# Minibinder substitutions against a bacterial HU family protein

The target is a bacterial HU family DNA-binding protein.

Target sequence: MSKQDLIEFLYKRQNHRGLTRKNIEDVVDTFFLHLSNMIVRRKEFSCPKFGNFQVQKRKKTKIRHPQTGEWMDVPSRKTISFYASPVLTKKVNS

Starting binder sequence: SERMRRAVEALLDLGDEPAPDDPELAELVRQVRAKEDYDEADFEALVKGLAAADPELLLSIIVQALESKARENPDIDVEFHLH

Backbone model:
């Protein structure tokens, strides 16, 4: 489901409330920004019966270049992992 | 946090009934549309409310949000474990 598909889905469900597609897009954009930022900022975030988010930050480090032997910097990275709960996995696979 | 969750549920039509005649809810929906800053507790409550109401929709939203984040940020990786 793309972002535009989500906006259209919400628009059709909200037709009795007088919201425009632009109004819904603004809410969806705000929601995506804050959700992604919240998950990245927290080391762990759990939703019962849904799943668990974990964020691991790999520290900046050095390795040796295999050909030259010179030290090379490896930049820091973040890995965001989602682990579905058994309840969610059963619902998706049904 | 409960007011934010109620506003998003009303916007997403997650309840069985039409919008309540609650002026605090109407104000909160207006604040959401104005793109005002939200604290993490408000969004945590929203995520938990959506997970209870429509977990497949919440999963779709989270997958899109995180994949979009990874596309815009080359130093971020995303892994999904659906067992």
């Amino acid at each position: 489901m793309s972002k535009q598909d989500l906006i259209e889905f919400l628009y059709k469900r909200q037709n009795h409330r007088g919201l425009t597609r632009k109004n819904i897009e603004d809410v969806v954009d705000t929601f995506f920004l804050h959700l992604s930022n919240m998950i990245v900022r927290r080391k762990e975030f759990s939703c019962p019966k849904f799943g668990n988010f974990q964020v691991q930050k790999r520290k900046k480090t050095k390795i040796r270049h295999p050909q030259t032997g010179e030290w090379m910097d490896v930049p820091s990275r973040k890995t965001i992992s989602f682990y579905a709960s058994p309840v969610l996995t059963k619902k998706v696979n049904s | 946090s409960e007011r934010m969750r109620r506003a998003v549920e009303a916007l997403l039509d997650l309840g069985d009934e039409p919008a309540p005649d609650d002026p605090e809810l109407a104000e909160l929906v207006r604040q959401v549309r104005a793109k005002e800053d939200y604290d993490e507790a408000d969004f945590e409550a929203l995520v938990k409310g959506l997970a209870a109401a429509d977990p497949e929709l919440l999963l779709s939203i989270i997958v899109q949000a995180l994949e979009s984040k990874a596309r815009e940020n080359p130093d971020i990786d995303v892994e999904f474990h659906l067992h």

All structures and binding effects described here are computed, not measured.

## 1. A7M+K69Y

This pair is predicted to improve binding and becomes the incumbent. In helix 1, A7 has no steady contact, whereas M7 reaches target V27, T30 and F31. In helix 4, Y69 gives up lysine's hydrogen bond to target N37 but keeps S36 and adds V40 and I80. Both plausibly bury more nonpolar surface, though their contributions cannot be separated.

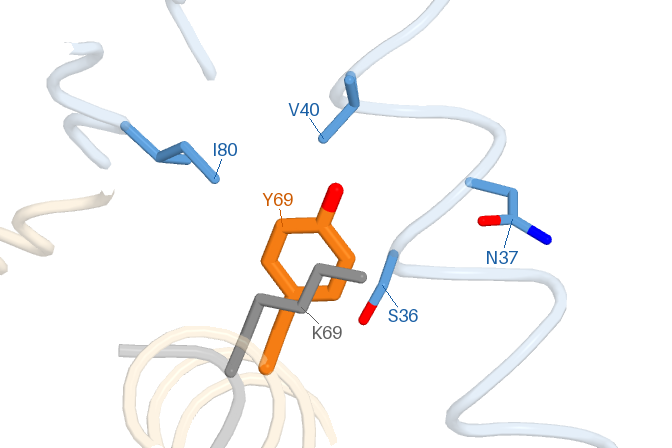
K69Y beside target S36, N37, V40 and I80, with the old side chain gray, the new one orange and target residues blue. Here and below, any dashes link polar atoms that lie close in one sampled model; the text goes by what most predictions agree on, which may be fewer bonds.

## 2. A10V

Predicted binding improves with A10V, which joins the incumbent. Alanine only grazes the target, while valine rests against its I24 and V27, and the backbone here hydrogen-bonds to its R13 and Q14. The branched side chain probably seats helix 1 more snugly.

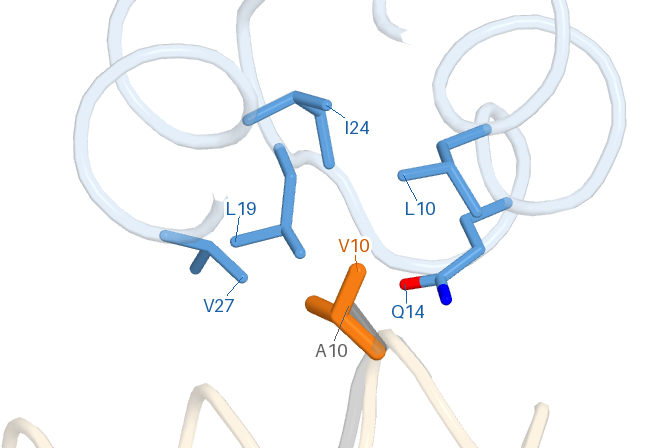
A10V with target L10, Q14, L19, I24 and V27.

## 3. D77E

D77E is predicted to impair binding. The longer acid, in the binder's strand, keeps the salt bridge to target R77 and the backbone pairing with K78 and I80, so local contacts do not explain the result. Farther away, binder V10 and L11 lose hydrogen bonds to target R13.

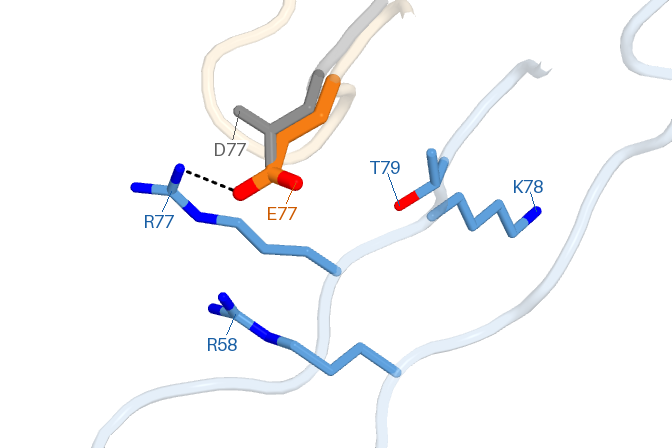
D77E with target R58, R77, K78 and T79.

## 4. E44Q+I61K

Together these are predicted to impair binding severely. In helix 3, Q44 trades a salt bridge with target R42 for a hydrogen bond to the S46 backbone. In helix 4, I61 lies against target L6, F31 and F32, of which K61 retains only F32. A charge in this oily patch is likely costly.

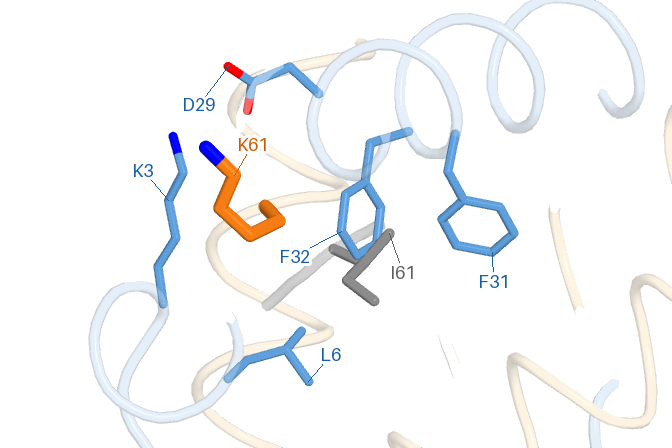
I61K with target K3, L6, D29, F31 and F32.

## 5. L12R+L66F

The variant is predicted to impair binding. In helix 1, L12 merely brushes target R13, and R12 finds no steady partner. In helix 4, F66 adds target I39 to leucine's contacts with F53 and I80. Binder V10 loses its hydrogen bonds to the target, but neither substitution can be singled out.

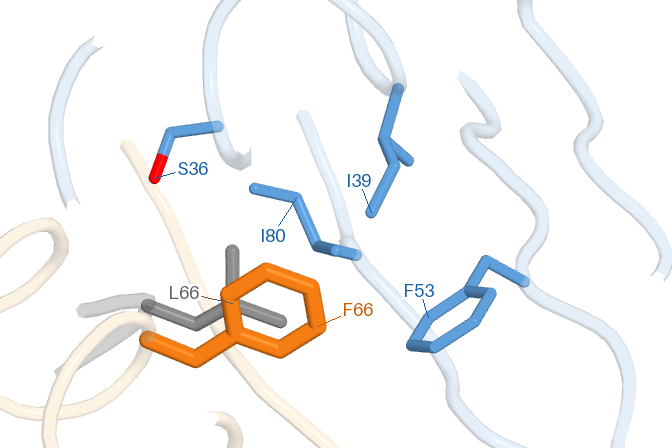
L66F with target S36, I39, F53 and I80.

## 6. E44Q+L59T

Predicted binding is essentially unchanged, so the incumbent stays. Q44 again loses the salt bridge to target R42, this time resting on M38 and F45. The smaller T59 in helix 4 largely withdraws from target F50, F82 and L88. Tolerance of E44Q here points to I61K as the main problem in variant 4.

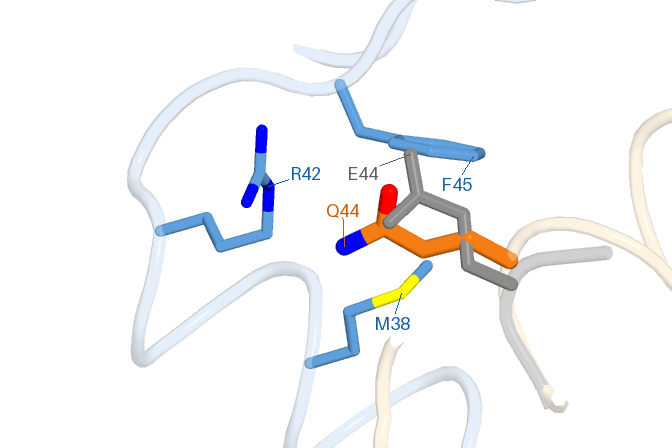
E44Q with target M38, R42 and F45.

## 7. M7L+L46W

These substitutions are predicted to impair binding. L7 keeps target V27 and F31 but misses T30, perhaps for lack of methionine's reach. In helix 3, W46 meets only target F31, as leucine does, so its bulk brings no new partner. Either could be responsible.

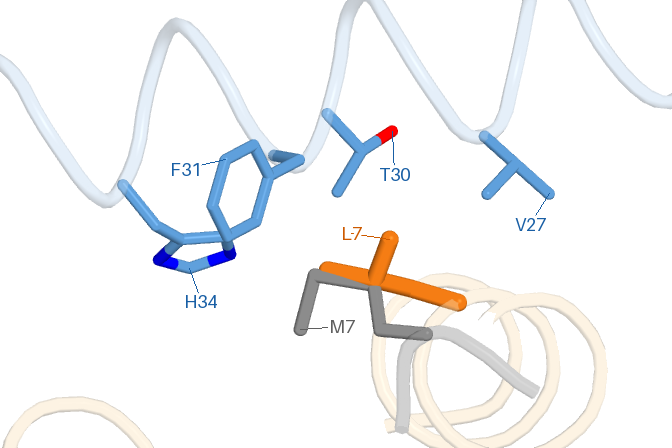
M7L with target V27, T30, F31 and H34.

## 8. I62F

On its own, I62F is predicted to impair binding. The ring in helix 4 touches the same target residues as isoleucine: L35, F50 and F53. It may fit awkwardly in this setting, but the contacts show no clear cause.

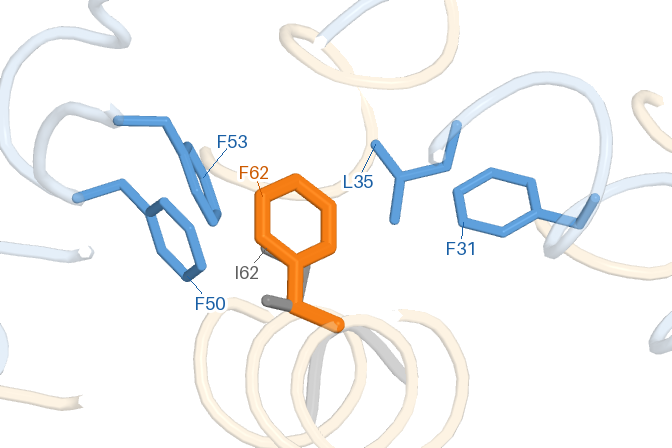
I62F with target F31, L35, F50 and F53.

## 9. I62L+H83F

This combination is predicted to impair binding. L62 preserves contact with target L35, F50 and F53, while F83, at the binder's C-terminus, only skims the target, much like histidine. Binder V10 and L11 lose hydrogen bonds to target R13, with no evident link to either substitution.

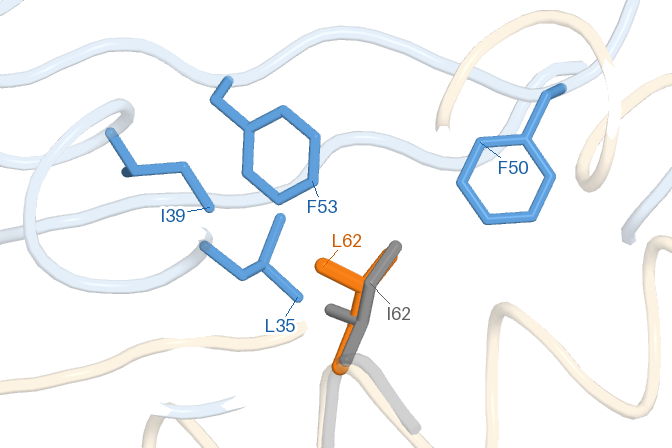
I62L with target L35, I39, F50 and F53.

## 10. L11N

L11N is predicted to impair binding sharply. Leucine in helix 1 covers target V27 and F31, whereas asparagine makes no lasting contact, and binder R6 and M7 also lose contacts. A polar amide suits this nonpolar surface poorly, suggesting that L11 anchors the helix.

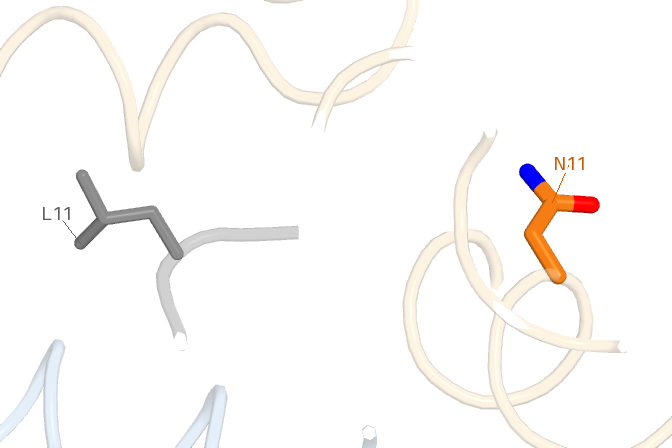
L11N, with the old binder laid onto the new pose and no target residue near enough to draw.

## 11. Q64E+D77E

The pair leaves predicted binding about level and is not kept. In helix 4, E64 stays against target S2, K3 and F32 but loses hydrogen bonds to the M1 and K3 backbone, as expected when a carboxylate replaces an amide donor. E77 keeps its strand pairing without the salt bridge to target R77. Why this fares better than D77E alone is unclear.

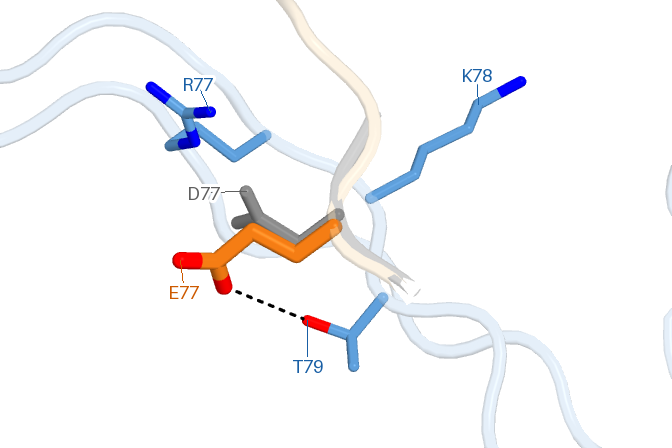
D77E with target R77, K78 and T79.

## 12. E40A+V47N

These helix 3 substitutions are predicted to impair binding greatly, and the complex cannot be modelled reliably. E40A removes the acid that pairs with target R41, while V47N puts a polar group where valine meets target F31 and F45. Either or both could unseat the helix.

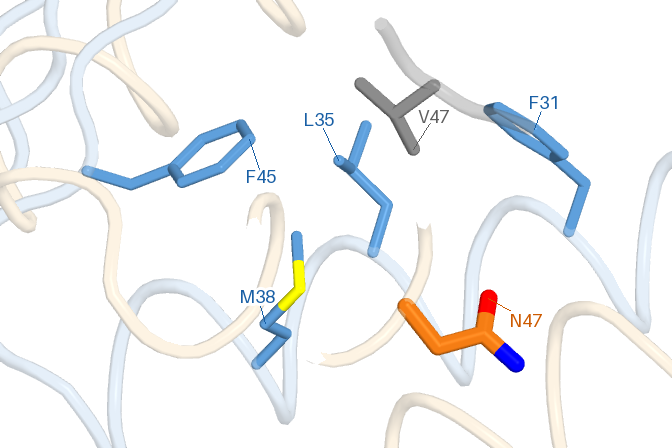
V47N laid onto the earlier design's pose, with target F31, L35, M38 and F45.

## 13. P55M+I62F

This variant is predicted to improve binding substantially and becomes the incumbent. In helix 4, P55 touches target F50 and K91, and the longer, flexible M55 adds K49, V87 and L88. F62 now reaches target I39 as well as L35, F50 and F53. Since I62F alone is unfavorable on the same background, M55 appears to drive the gain, possibly also helping the ring settle.

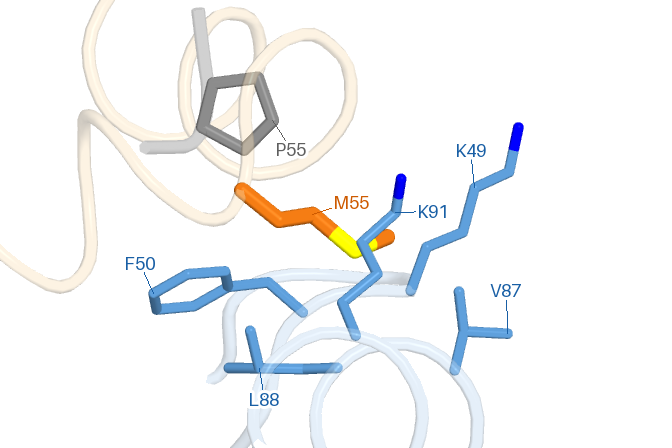
P55M with target K49, F50, V87, L88 and K91.

## 14. A51I

A large impairment of binding is predicted for A51I. Alanine in helix 3 sits against target C47 and F50, but isoleucine keeps only F50. Binder E40 and V47 also lose contacts, suggesting that the extra bulk displaces the helix.

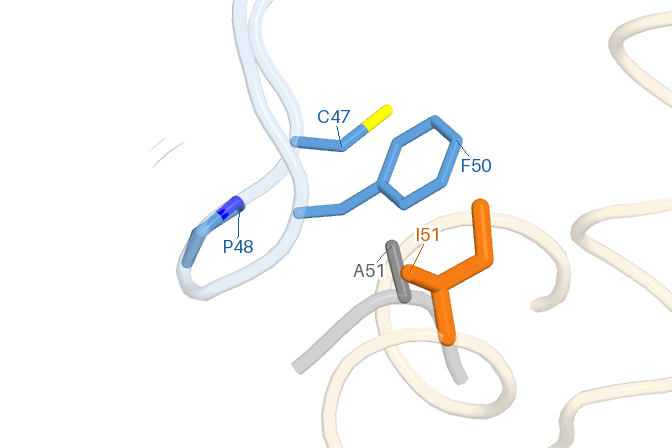
A51I with target C47, P48 and F50.

## 15. L14F+L66N

The pair is predicted to impair binding heavily, leaving no trustworthy placement of the binder. In the incumbent, L14 of helix 1 touches target F9, and L66 touches target S36 and F53. Asparagine may be too polar beside F53, although both substitutions could contribute.

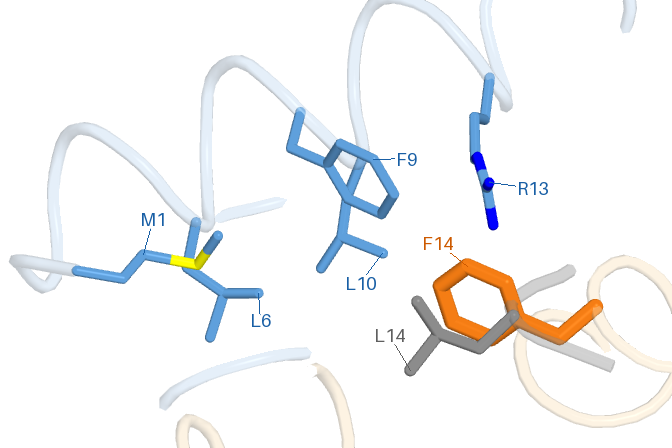
L14F with target M1, L6, F9, L10 and R13.

## 16. L14F+E40S

Here too the substitutions are predicted to impair binding. F14 extends from target F9 to L10 and R13, while the short S40 loses glutamate's hydrogen bond to target H34. That loss may outweigh the added packing. F14 is compatible with a defined complex, which casts suspicion on L66N in variant 15.

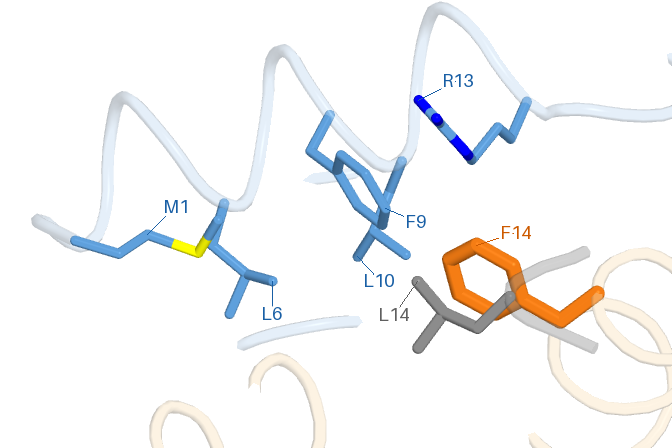
L14F with target M1, L6, F9, L10 and R13.

## 17. M7A+Y69K

Restoring these starting residues is predicted to impair binding drastically, and no dependable complex emerges. The incumbent's M7 covers target T30, F31 and H34, while its Y69 lies along target L33, S36 and V40 and hydrogen-bonds to N37. The result supports the pair's value without ranking its members.

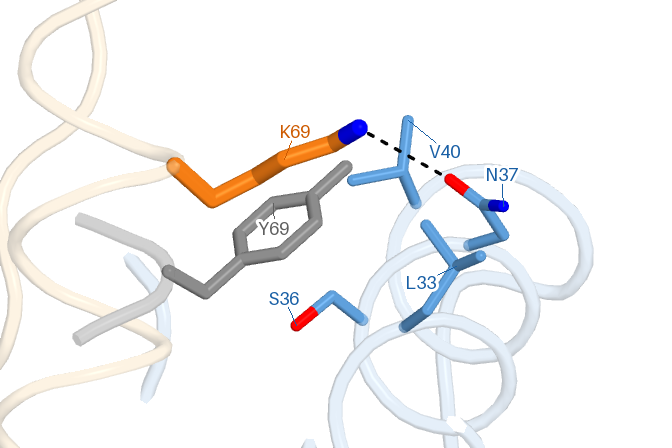
Y69K with target L33, S36, N37 and V40.

## 18. L59F+Y69R

This variant is predicted to impair binding markedly. F59 extends from target F50 to F82, L88 and V92. R69 hydrogen-bonds to target S36 and N37 but abandons L33 and V40, and binder M7 and E40 lose contacts with target H34. Losing the tyrosine ring is a plausible cause, though crowding by F59 is also possible.

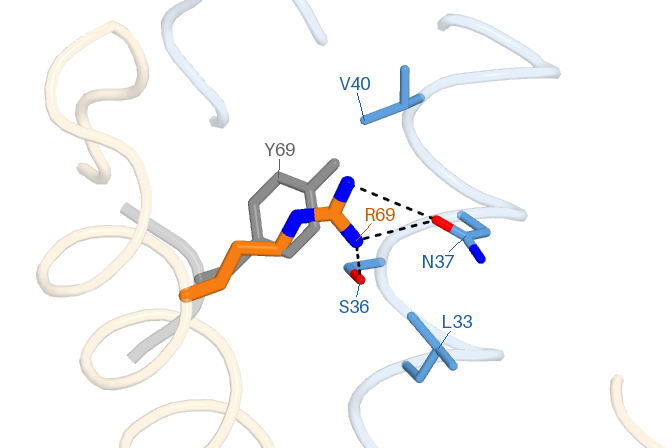
Y69R with target L33, S36, N37 and V40.

## The best design

The best design is variant 13, carrying A7M+A10V+P55M+I62F+K69Y. It is predicted to bind far better than the start, with a confidently modelled interface.

Final sequence: SERMRRMVEVLLDLGDEPAPDDPELAELVRQVRAKEDYDEADFEALVKGLAAADMELLLSIFVQALESYARENPDIDVEFHLH

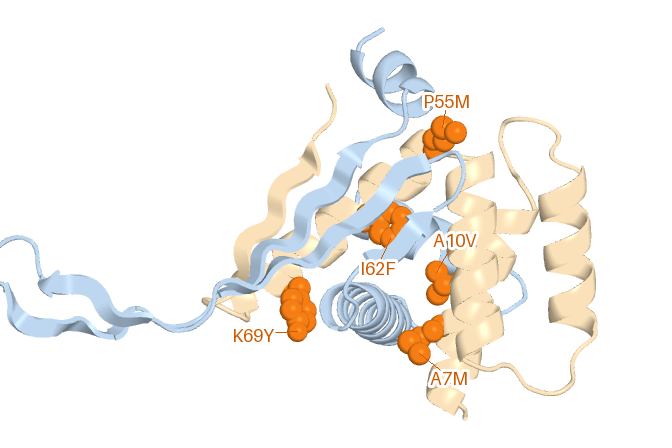
The whole final complex, with the target pale blue, the binder pale orange and side chains that differ from the start as orange spheres.

## What this target wants

The predictions favor broad nonpolar coverage of the target's hydrophobic surface. On binder helix 1, M7, V10 and L11 gather around target F31. On helix 3, F43 and V47 cover target L35 and M38, while position 51 does better small beside C47 and F50.

On helix 4, the favored residues are a long methionine at 55 reaching target V87 and L88, nonpolar I61 against F31 and F32, L66 against F53, and aromatic Y69 beside L33 and V40. Position 62 fits a hydrophobic residue, with phenylalanine favored only in the company of M55.

The best design also retains polar contacts: binder E40 with target H34, and a strand paired with target K78, I80, F82 and A84, where aspartate is the safer choice at binder position 77. Binder positions 44 and 59 appear more forgiving.

The predictions argue against a polar residue at binder position 11 and bulk at 51. From paired substitutions, they also caution against polar or charged residues at 47, 61 and 66, and basic replacements for Y69. Larger side chains and extra contacts do not by themselves improve predicted binding.